# Reshaping a nanobody against a Pseudoalteromonas phosphatase

The starting design is a 119-residue nanobody modelled against a phosphotyrosine protein phosphatase from Pseudoalteromonas. All structures and changes in binding described here come from computation, and none has been checked by experiment.

Target sequence: MNLLFICSQNKLRSPTAESIFSDLPNVNVRSAGLNNNAEIPLGVDDVVWAHYIFVMEQAQIKKLRTYFKKHLKEQRVICLGIPDDYEYMEPALIKLFKQKVPQYINA

Starting nanobody: QVQLAETGGGLVQPGGARTLSCAASESSFIFYFMGWYRQAPGKPRELVAEIFGNRKTAYGDSLKGRFTISRDNAANTVNLQMNNLAPEDTALYYCNAETFANFKLEDYWGQGTQVTVSS

Here is the predicted structure of the unmutated complex.
């Protein structure tokens, strides 16, 4: 199962999600950013690879659909509603990912 | 089922150090999020430290630098090195294991080991 986590800069929120889910069995994880200057800019190959696409904020889902419309087919696109208020691997951020992500995968 | 056994608690003088150890009865140990939590009387349980299968770590506020979590995936153990202990560190310390193996958060707790810091 391929999980893609997206935020704007790929420095704090999406890399935290990648770090905490990467070693789970039967899961492959990537993270990327939607801004041109992101640490790892989102590519078409990431979108096509994904089964689940998690964005942090509603504006990111709109930007994703605008620029990658042709490559969004059967992927589940989900907004987690996690604001840009957290540091990398901050315990409160980790707790939010643990609470939110599993609910959508088992649905 | 995961069984967790904590050791290393006891009485410590202020400024002292102590290592807590947690042994896990699980062959798939690397797939578990391992952690230490503590609870002082009348207070809620709080995160001390958490370590993932890839050895990435997270620490409770104000504990980073004094406390260090590590894991030995071959021995199925998690250790908490505690330095410069103070009376406010007095608590029952619990080992915790969490998993998402079935995309459902499941957790397991040890019985706890008491750490008491006295003057």
């Amino acid at each position: 199962m391929n999980l893609l986590f997206i935020c704007s800069q790929n420095k704090l929120r999406s890399p935290t999600a990648e770090s905490i889910f990467s070693d789970l069995p039967n899961v492959n994880v990537r993270s990327a950013g939607l801004n041109n200057n992101a640490e790892i800019p989102l590519g078409v190959d990431d979108v096509v690879w994904a089964h689940y696409i998690f964005v942090m904020e509603q504006a990111q889902i709109k930007k994703l659909r605008t620029y990658f419309k042709k490559h969004l087919k059967e992927q589940r696109v989900i907004c987690l509603g996690i604001p840009d208020d957290y540091e990398y691997m901050e315990p409160a951020l980790i707790k939010l990912f643990k609470q939110k992500v599993p609910q959508y995968i088992n649905a | 089922q995961v069984q967790l056994a904590e050791t290393g608690g006891g009485l410590v003088q202020p400024g002292g150090a102590r290592t807590l150890s947690c042994a896990a009865s699980e062959s798939s140990f690397i797939f578990y999020f391992m952690g230490w939590y503590r609870q002082a009387p009348g207070k809620p349980r709080e995160l001390v430290a958490e370590i993932f299968g890839n050895r990435k770590t997270a620490y409770g506020d104000s504990l980073k630098g004094r406390f260090t979590i590590s894991r030995d995936n071959a021995a199925n153990t998690v250790n908490l090195q505690m330095n410069n202990l103070a009376p406010e560190d007095t608590a029952l310390y619990y080992c915790n294991a969490e998993t998402f193996a079935n995309f459902k958060l499941e957790d397991y707790w040890g019985q706890g080991t008491q750490v008491t810091v006295s003057s």

Residues are numbered sequentially along each chain, not by an antibody scheme.

The nanobody sits across two target helices and the loops beside them. In CDR1, Phe31 rests on the target's Pro25, and Phe33 on its Ile20, Leu24 and Lys98. In CDR2, Phe52 covers the target's Ile20, Met89 and Ile94, while Asn54 hydrogen-bonds to its Ser19 and Asp23. Framework Leu47 meets target Pro91.

CDR3 lays Phe100 against the target's Phe21, Leu24 and Pro102, Ala101 against its Pro25, and Phe103 against its Met1, Val27 and Ile105. The nanobody's Glu50 and Glu98 both form salt bridges with target Lys98.

## 1. Phe33Gly

The Phe33Gly mutant ranks far lower than the starting design. The CDR1 ring lay against the target's Ile20, Leu24 and Lys98, and without it the model finds no reliable binding position. Glycine has no side chain, so it probably leaves a hollow over this greasy patch.

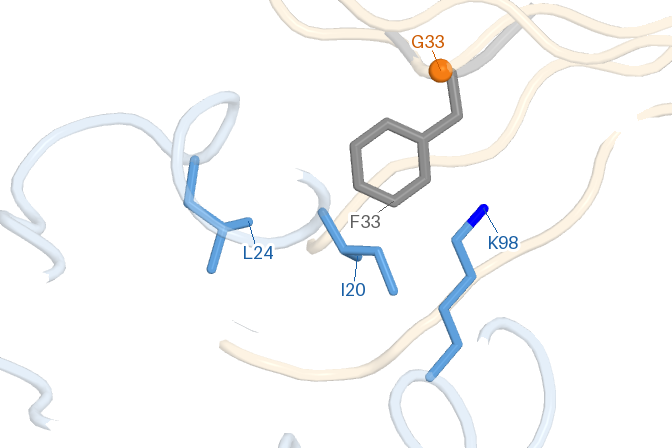
Phe33Gly beside target Ile20, Leu24 and Lys98, with the old side chain in gray, the new residue in orange and the target in blue. Each close-up shows one of several predicted models, with close polar atoms joined by dashes; only those that persist from model to model count as bonds in the text.

## 2. Phe100Trp

Phe100Trp is predicted to stabilize the complex. The larger CDR3 ring keeps the target's Leu24 and Pro102, trades Phe21 for Pro25 and Ile105, and hydrogen-bonds to the Pro25 backbone. Tryptophan plausibly suits this spot because it offers a broad nonpolar face and an NH donor that phenylalanine lacks.

Elsewhere, the nanobody's Tyr32 settles on target Leu24 and Pro25, and its Lys56 hydrogen-bonds to target Ser19. Its Phe31 leaves target Pro25, and its Phe103 loses a backbone hydrogen bond to target Asn106. This mutant becomes the best design so far.

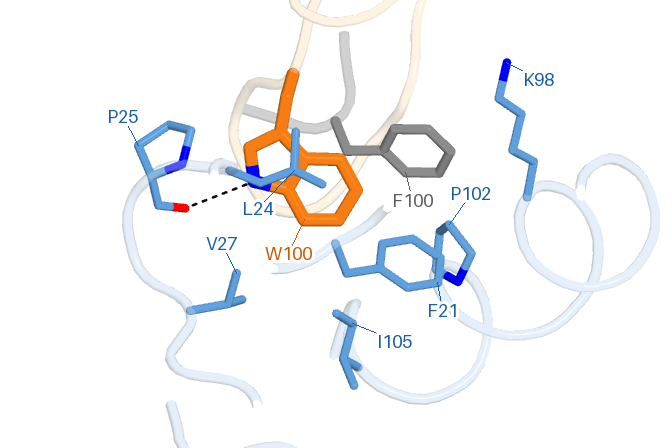
Phe100Trp among target Phe21, Leu24, Pro25, Val27, Lys98, Pro102 and Ile105.

## 3. Thr57Trp + Glu98Gln

Together, Thr57Trp + Glu98Gln give a large predicted loss. Thr57 in CDR2 only grazed target Met89, while Glu98 in CDR3 paired with target Lys98. The mutant cannot be placed with confidence, and added bulk cannot be separated from lost charge as the cause. The Phe100Trp design stays.

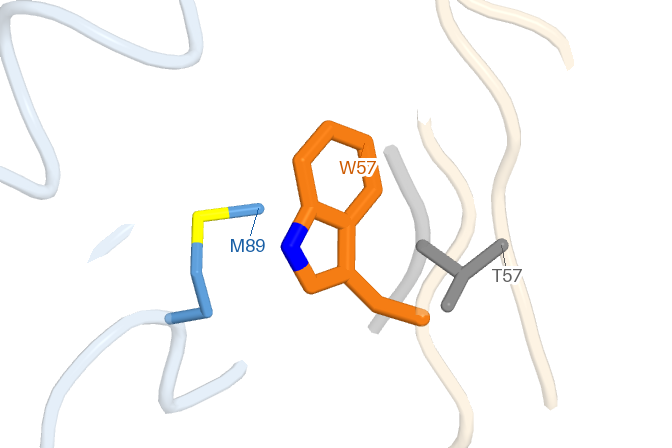
Thr57Trp near target Met89, with the mutant laid onto the earlier pose.

## 4. Lys56Val

Lys56Val is computed to be strongly unfavorable. The CDR2 lysine lay against target Ser19 and hydrogen-bonded to it, and the mutant has no dependable docking arrangement. A short, branched, nonpolar side chain may fit this polar edge less well than a long, flexible one.

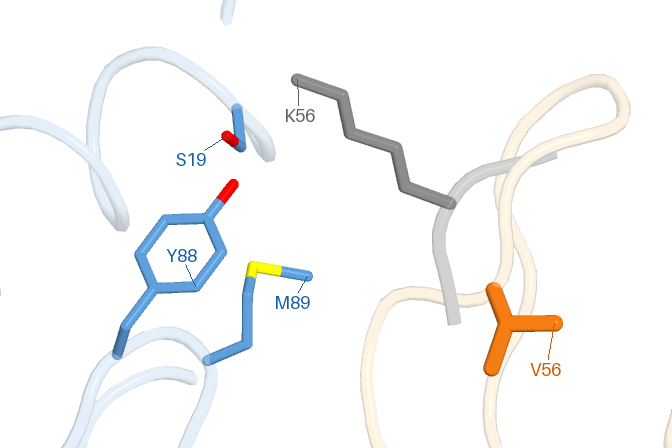
Lys56Val overlaid on the earlier pose, near target Ser19, Tyr88 and Met89.

## 5. Phe33Ser

With Phe33Ser, the design ranks far below the best design so far, and its placement is uncertain. A small hydroxyl side chain is probably a poor substitute for a ring against the target's Ile20, Leu24 and the hydrocarbon stem of Lys98.

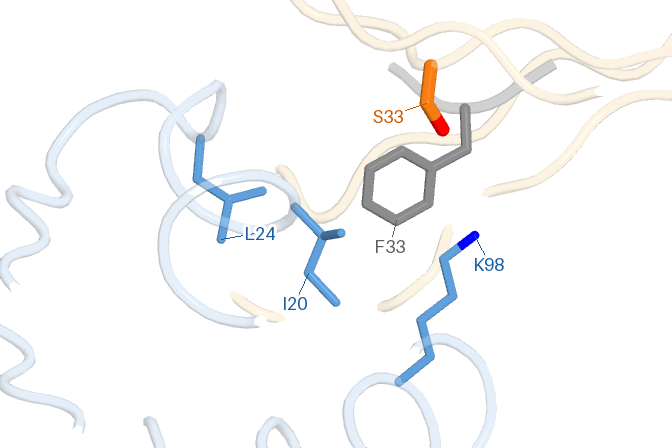
Phe33Ser beside target Ile20, Leu24 and Lys98.

## 6. Phe52Leu + Phe103Leu

Phe52Leu + Phe103Leu is predicted to destabilize the complex severely. Phe52 covered the target's Ile20, Met89 and Ile94, and Phe103 its Met1, Asn26, Val27 and Ile105. No convincing complex emerges. Leucine keeps the nonpolar character but gives up a broad, flat face, which could matter at either site.

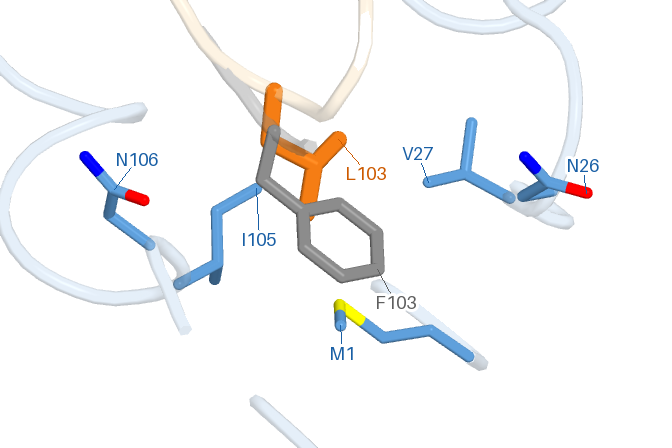
Phe103Leu with target Met1, Asn26, Val27, Ile105 and Asn106.

## 7. Gly53Asn + Asn102Thr

A large predicted loss follows Gly53Asn + Asn102Thr. Gly53 in CDR2 just brushed target Asp23, and Asn102 in CDR3 just brushed target Asn106. Such light contacts do not explain why the model can no longer seat the nanobody, though either swap might alter a loop's shape.

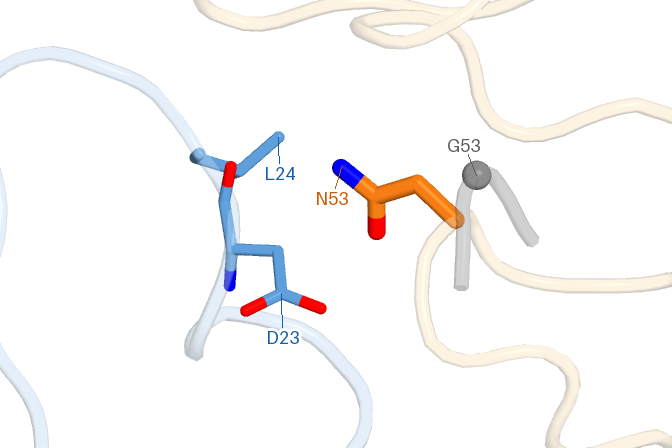
Gly53Asn next to target Asp23 and Leu24.

## 8. Tyr32Arg + Leu105Glu

The Tyr32Arg + Leu105Glu mutant ranks much lower. Tyr32 in CDR1 rested on the target's Leu24 and Pro25, and Leu105 in CDR3 leaned on its Lys98. Both swaps bring charge to nonpolar contacts, so either could be why no trustworthy pose remains.

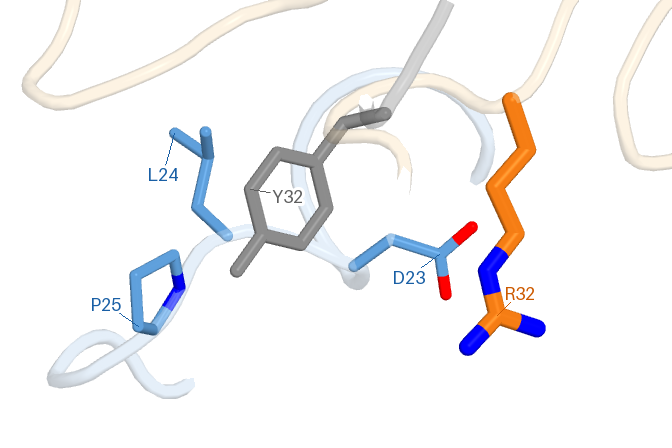
Tyr32Arg near target Asp23, Leu24 and Pro25.

## 9. Glu50Leu

Glu50Leu comes out as highly unfavorable in the computation, with no settled binding mode. The glutamate, at the base of CDR2, formed a salt bridge with target Lys98. Leucine cannot balance that positive charge, which may leave the lysine poorly satisfied within the interface.

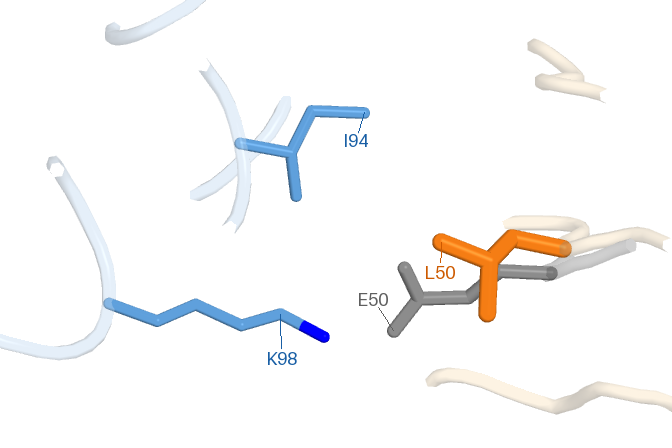
Glu50Leu beside target Ile94 and Lys98.

## 10. Gly53Glu + Phe103Val

Gly53Glu + Phe103Val ranks far lower, and the mutant's position on the target is unresolved. One swap puts an acid near the target's acidic Asp23. The other removes the ring that covered its Met1, Asn26, Val27 and Ile105. Repulsion and lost packing are both plausible causes.

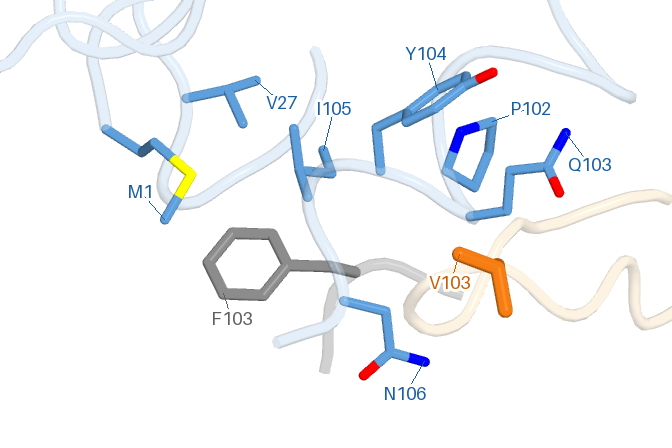
Phe103Val laid onto the earlier pose, with target Met1, Val27 and Pro102 through Asn106.

## 11. Leu105Val

Leu105Val is a predicted loss. Leucine lay against target Lys98, whereas the shorter valine only skims target Pro102, suggesting that reach matters here.

The nanobody's Tyr32 also leaves target Leu24 and Pro25, and its Lys56 loses the hydrogen bond to target Ser19. Some earlier contacts return without making up the difference: Phe31 with target Pro25, position 100 with target Phe21, and the Phe103 backbone with target Asn106.

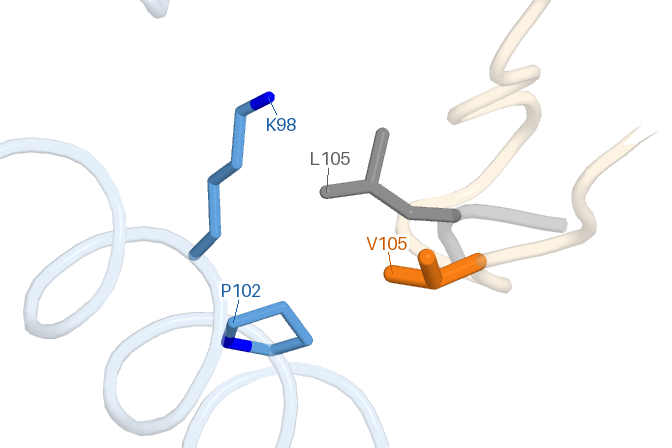
Leu105Val near target Lys98 and Pro102.

## 12. Phe33Leu

Phe33Leu is predicted to destabilize the complex greatly. Even this nonpolar replacement yields no credible pose. Taken with glycine and serine, it suggests that the target's Ile20, Leu24 and Lys98 call for the size and flatness of an aromatic ring.

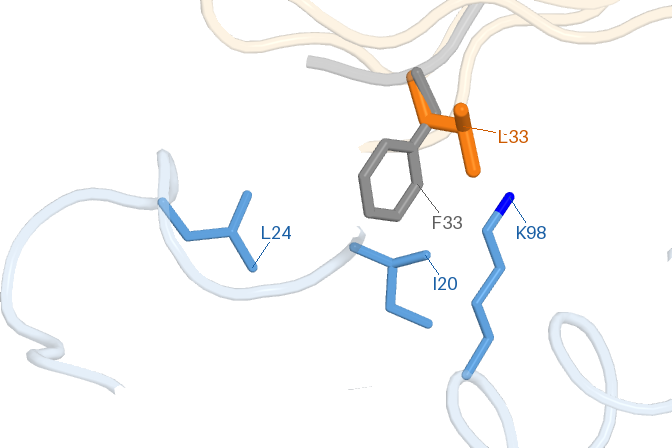
Phe33Leu superimposed on the earlier pose, beside target Ile20, Leu24 and Lys98.

## 13. Ala58Val + Phe103Leu

The computation finds Ala58Val + Phe103Leu very unfavorable and cannot dock it reliably. Ala58 in CDR2 lightly touched the target's Met89 and Ile94, where valine might crowd. Leucine again replaces the ring over target Met1, Asn26, Val27 and Ile105. Every mutant lacking that ring has ranked far lower, but always with a second swap present.

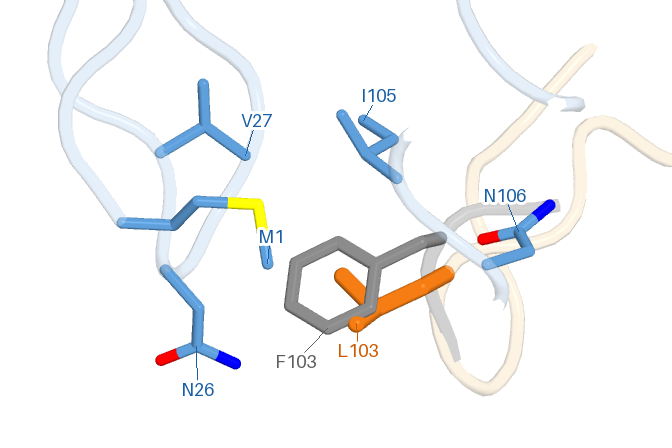
Phe103Leu among target Met1, Asn26, Val27, Ile105 and Asn106.

## 14. Glu98Ser

Glu98Ser ranks about level with the best design so far. The salt bridge to target Lys98 disappears and serine makes no lasting contact, while the nanobody's Leu105 picks up target Pro102. The bridge seems dispensable in this design, perhaps because Glu50 can still pair with the lysine. The swap is not kept.

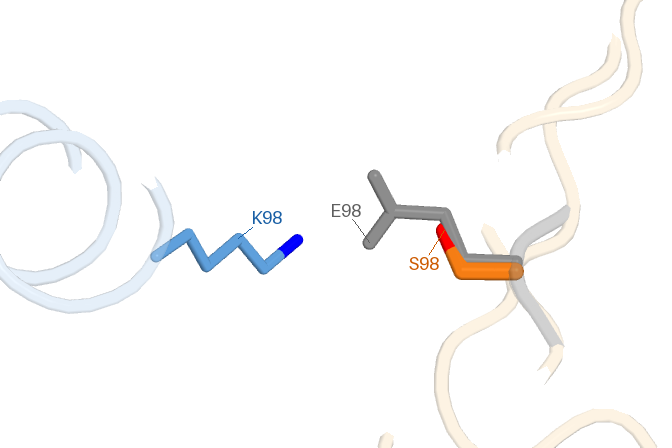
Glu98Ser beside target Lys98.

## 15. Ala58Pro

Ala58Pro brings a steep predicted loss and an ill-defined complex. The alanine's faint contact with target Met89 and Ile94 hardly accounts for that. Proline restricts the backbone and removes its NH, so it may distort this stretch of CDR2.

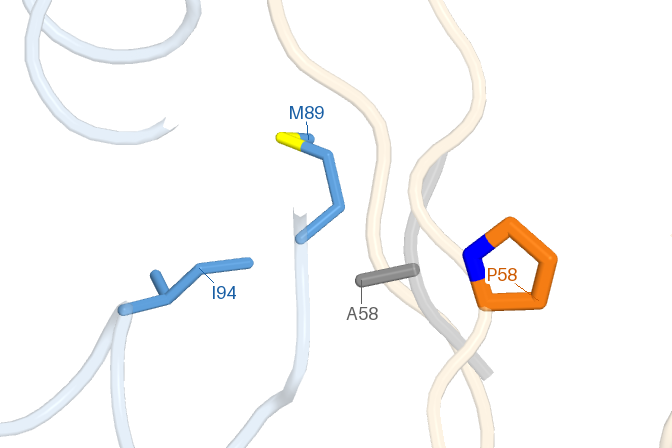
Ala58Pro placed onto the earlier pose, near target Met89 and Ile94.

## 16. Glu50Ala

Glu50Ala falls far lower in the ranking, again without a secure pose. A small and a large nonpolar replacement have now fared alike, which points to the lost salt bridge with target Lys98 more than to size.

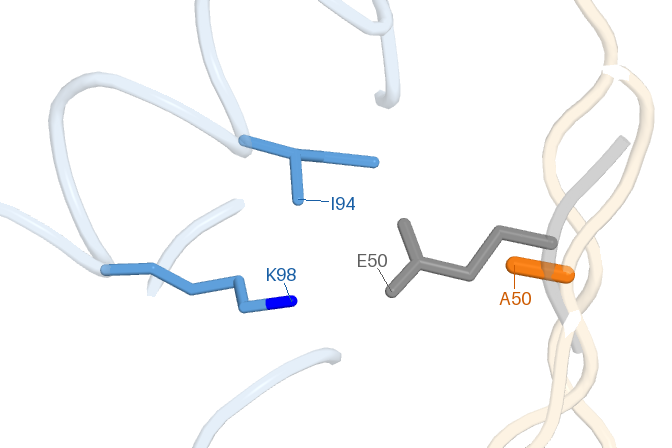
Glu50Ala next to target Ile94 and Lys98.

## 17. Leu105Arg

Leu105Arg is predicted to be strongly destabilizing, and the nanobody's placement becomes doubtful. Arginine puts a positive charge where leucine leaned on the positively charged target Lys98. Along with the valine result, this suggests a preference for an uncharged side chain of leucine's length.

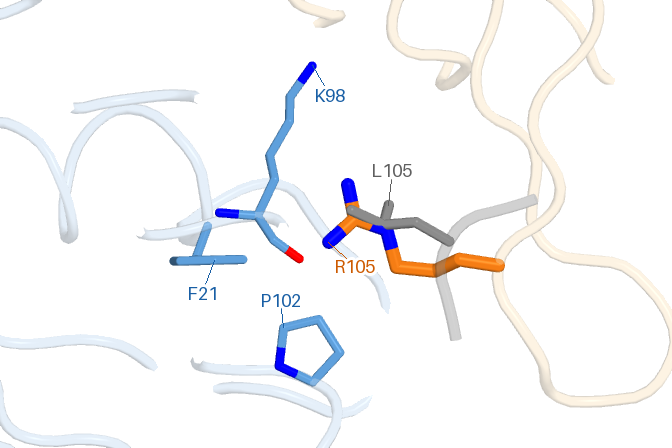
Leu105Arg laid onto the earlier pose, with target Phe21, Lys98 and Pro102.

## 18. Thr99Arg + Glu106Ile

Thr99Arg + Glu106Ile is computed to be favorable. Neither CDR3 position holds a steady target contact before or after, so the effect is presumably indirect, perhaps through loop shape or charge, and neither swap can be credited alone.

The nanobody's Phe31 regains target Pro25, its Phe33 adds target Phe21, and its Trp100 reaches target Leu3. The Tyr32 contacts and the Lys56 hydrogen bond are lost, so they do not appear essential. Both swaps join Phe100Trp in the new best design so far.

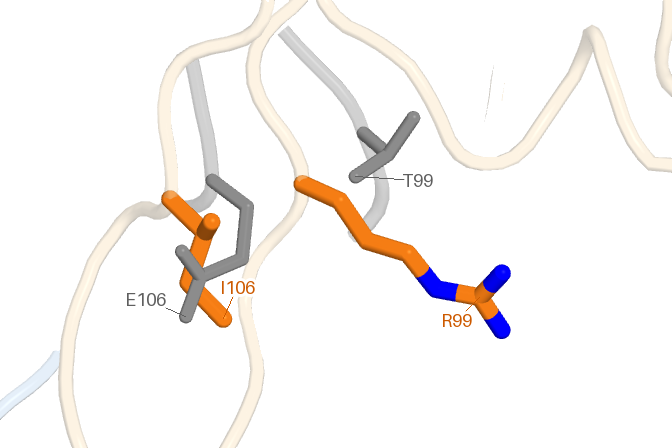
Thr99Arg + Glu106Ile, with no target residue close enough to be drawn.

## 19. Glu98Ser

On this new background, Glu98Ser ranks lower. The glutamate both lay against target Lys98 and formed a salt bridge with it, while serine scarcely reaches it. The nanobody's Trp100 shifts from target Leu3 and Val101 toward Pro25, hydrogen-bonding to that residue's backbone. Its Phe33 loses target Phe21, and its Phe103 gains target Met1.

The same swap was neutral earlier, so the glutamate's value seems to depend on the surrounding loop. Glu98 stays.

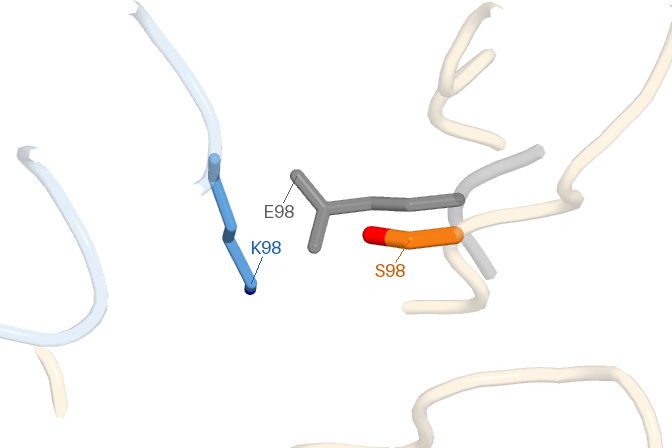
Glu98Ser near target Lys98.

## What this target wants

The best design overall carries Thr99Arg + Phe100Trp + Glu106Ile. It ranks far higher than the start, and its predicted interface is moderately confident.

Final nanobody: QVQLAETGGGLVQPGGARTLSCAASESSFIFYFMGWYRQAPGKPRELVAEIFGNRKTAYGDSLKGRFTISRDNAANTVNLQMNNLAPEDTALYYCNAERWANFKLIDYWGQGTQVTVSS

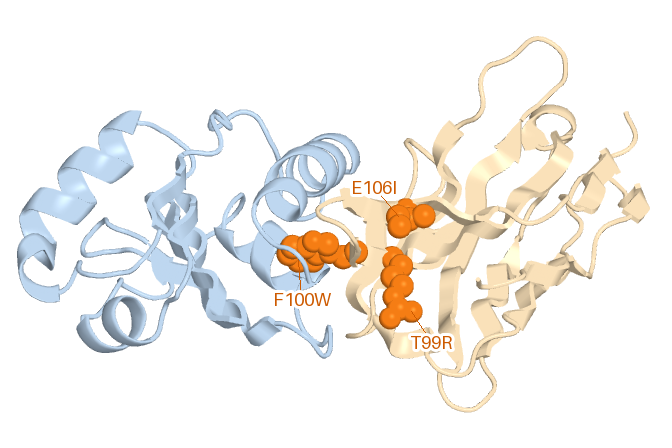
The whole final complex, with the target in pale blue, the nanobody in pale orange and side chains that differ from the start as orange spheres.

The predictions favor large aromatic side chains over the target's nonpolar surface. The nanobody's Phe33 covers target Ile20, Phe21, Leu24 and Lys98. Its Trp100 spans target Leu3, Phe21, Leu24, Val101, Pro102, Ile105 and Ala107, and in the final model hydrogen-bonds to the backbone of Pro102 and Ile105. Phe52, over target Ile20, Met89 and Ile94, and Phe103, now along target Gln103 to Asn106, also look worth keeping, though they were only changed in pairs.

Around target Lys98, the predictions favor an acid at nanobody position 50, leucine at 105 and, in the final design, glutamate at 98. Arg99 and Ile106 are favored as a pair despite making no steady target contact.

The computed results argue against shrinking the aromatic rings, removing the charge at 50, shortening Leu105 or making it positive, and placing valine at 56 or proline at 58.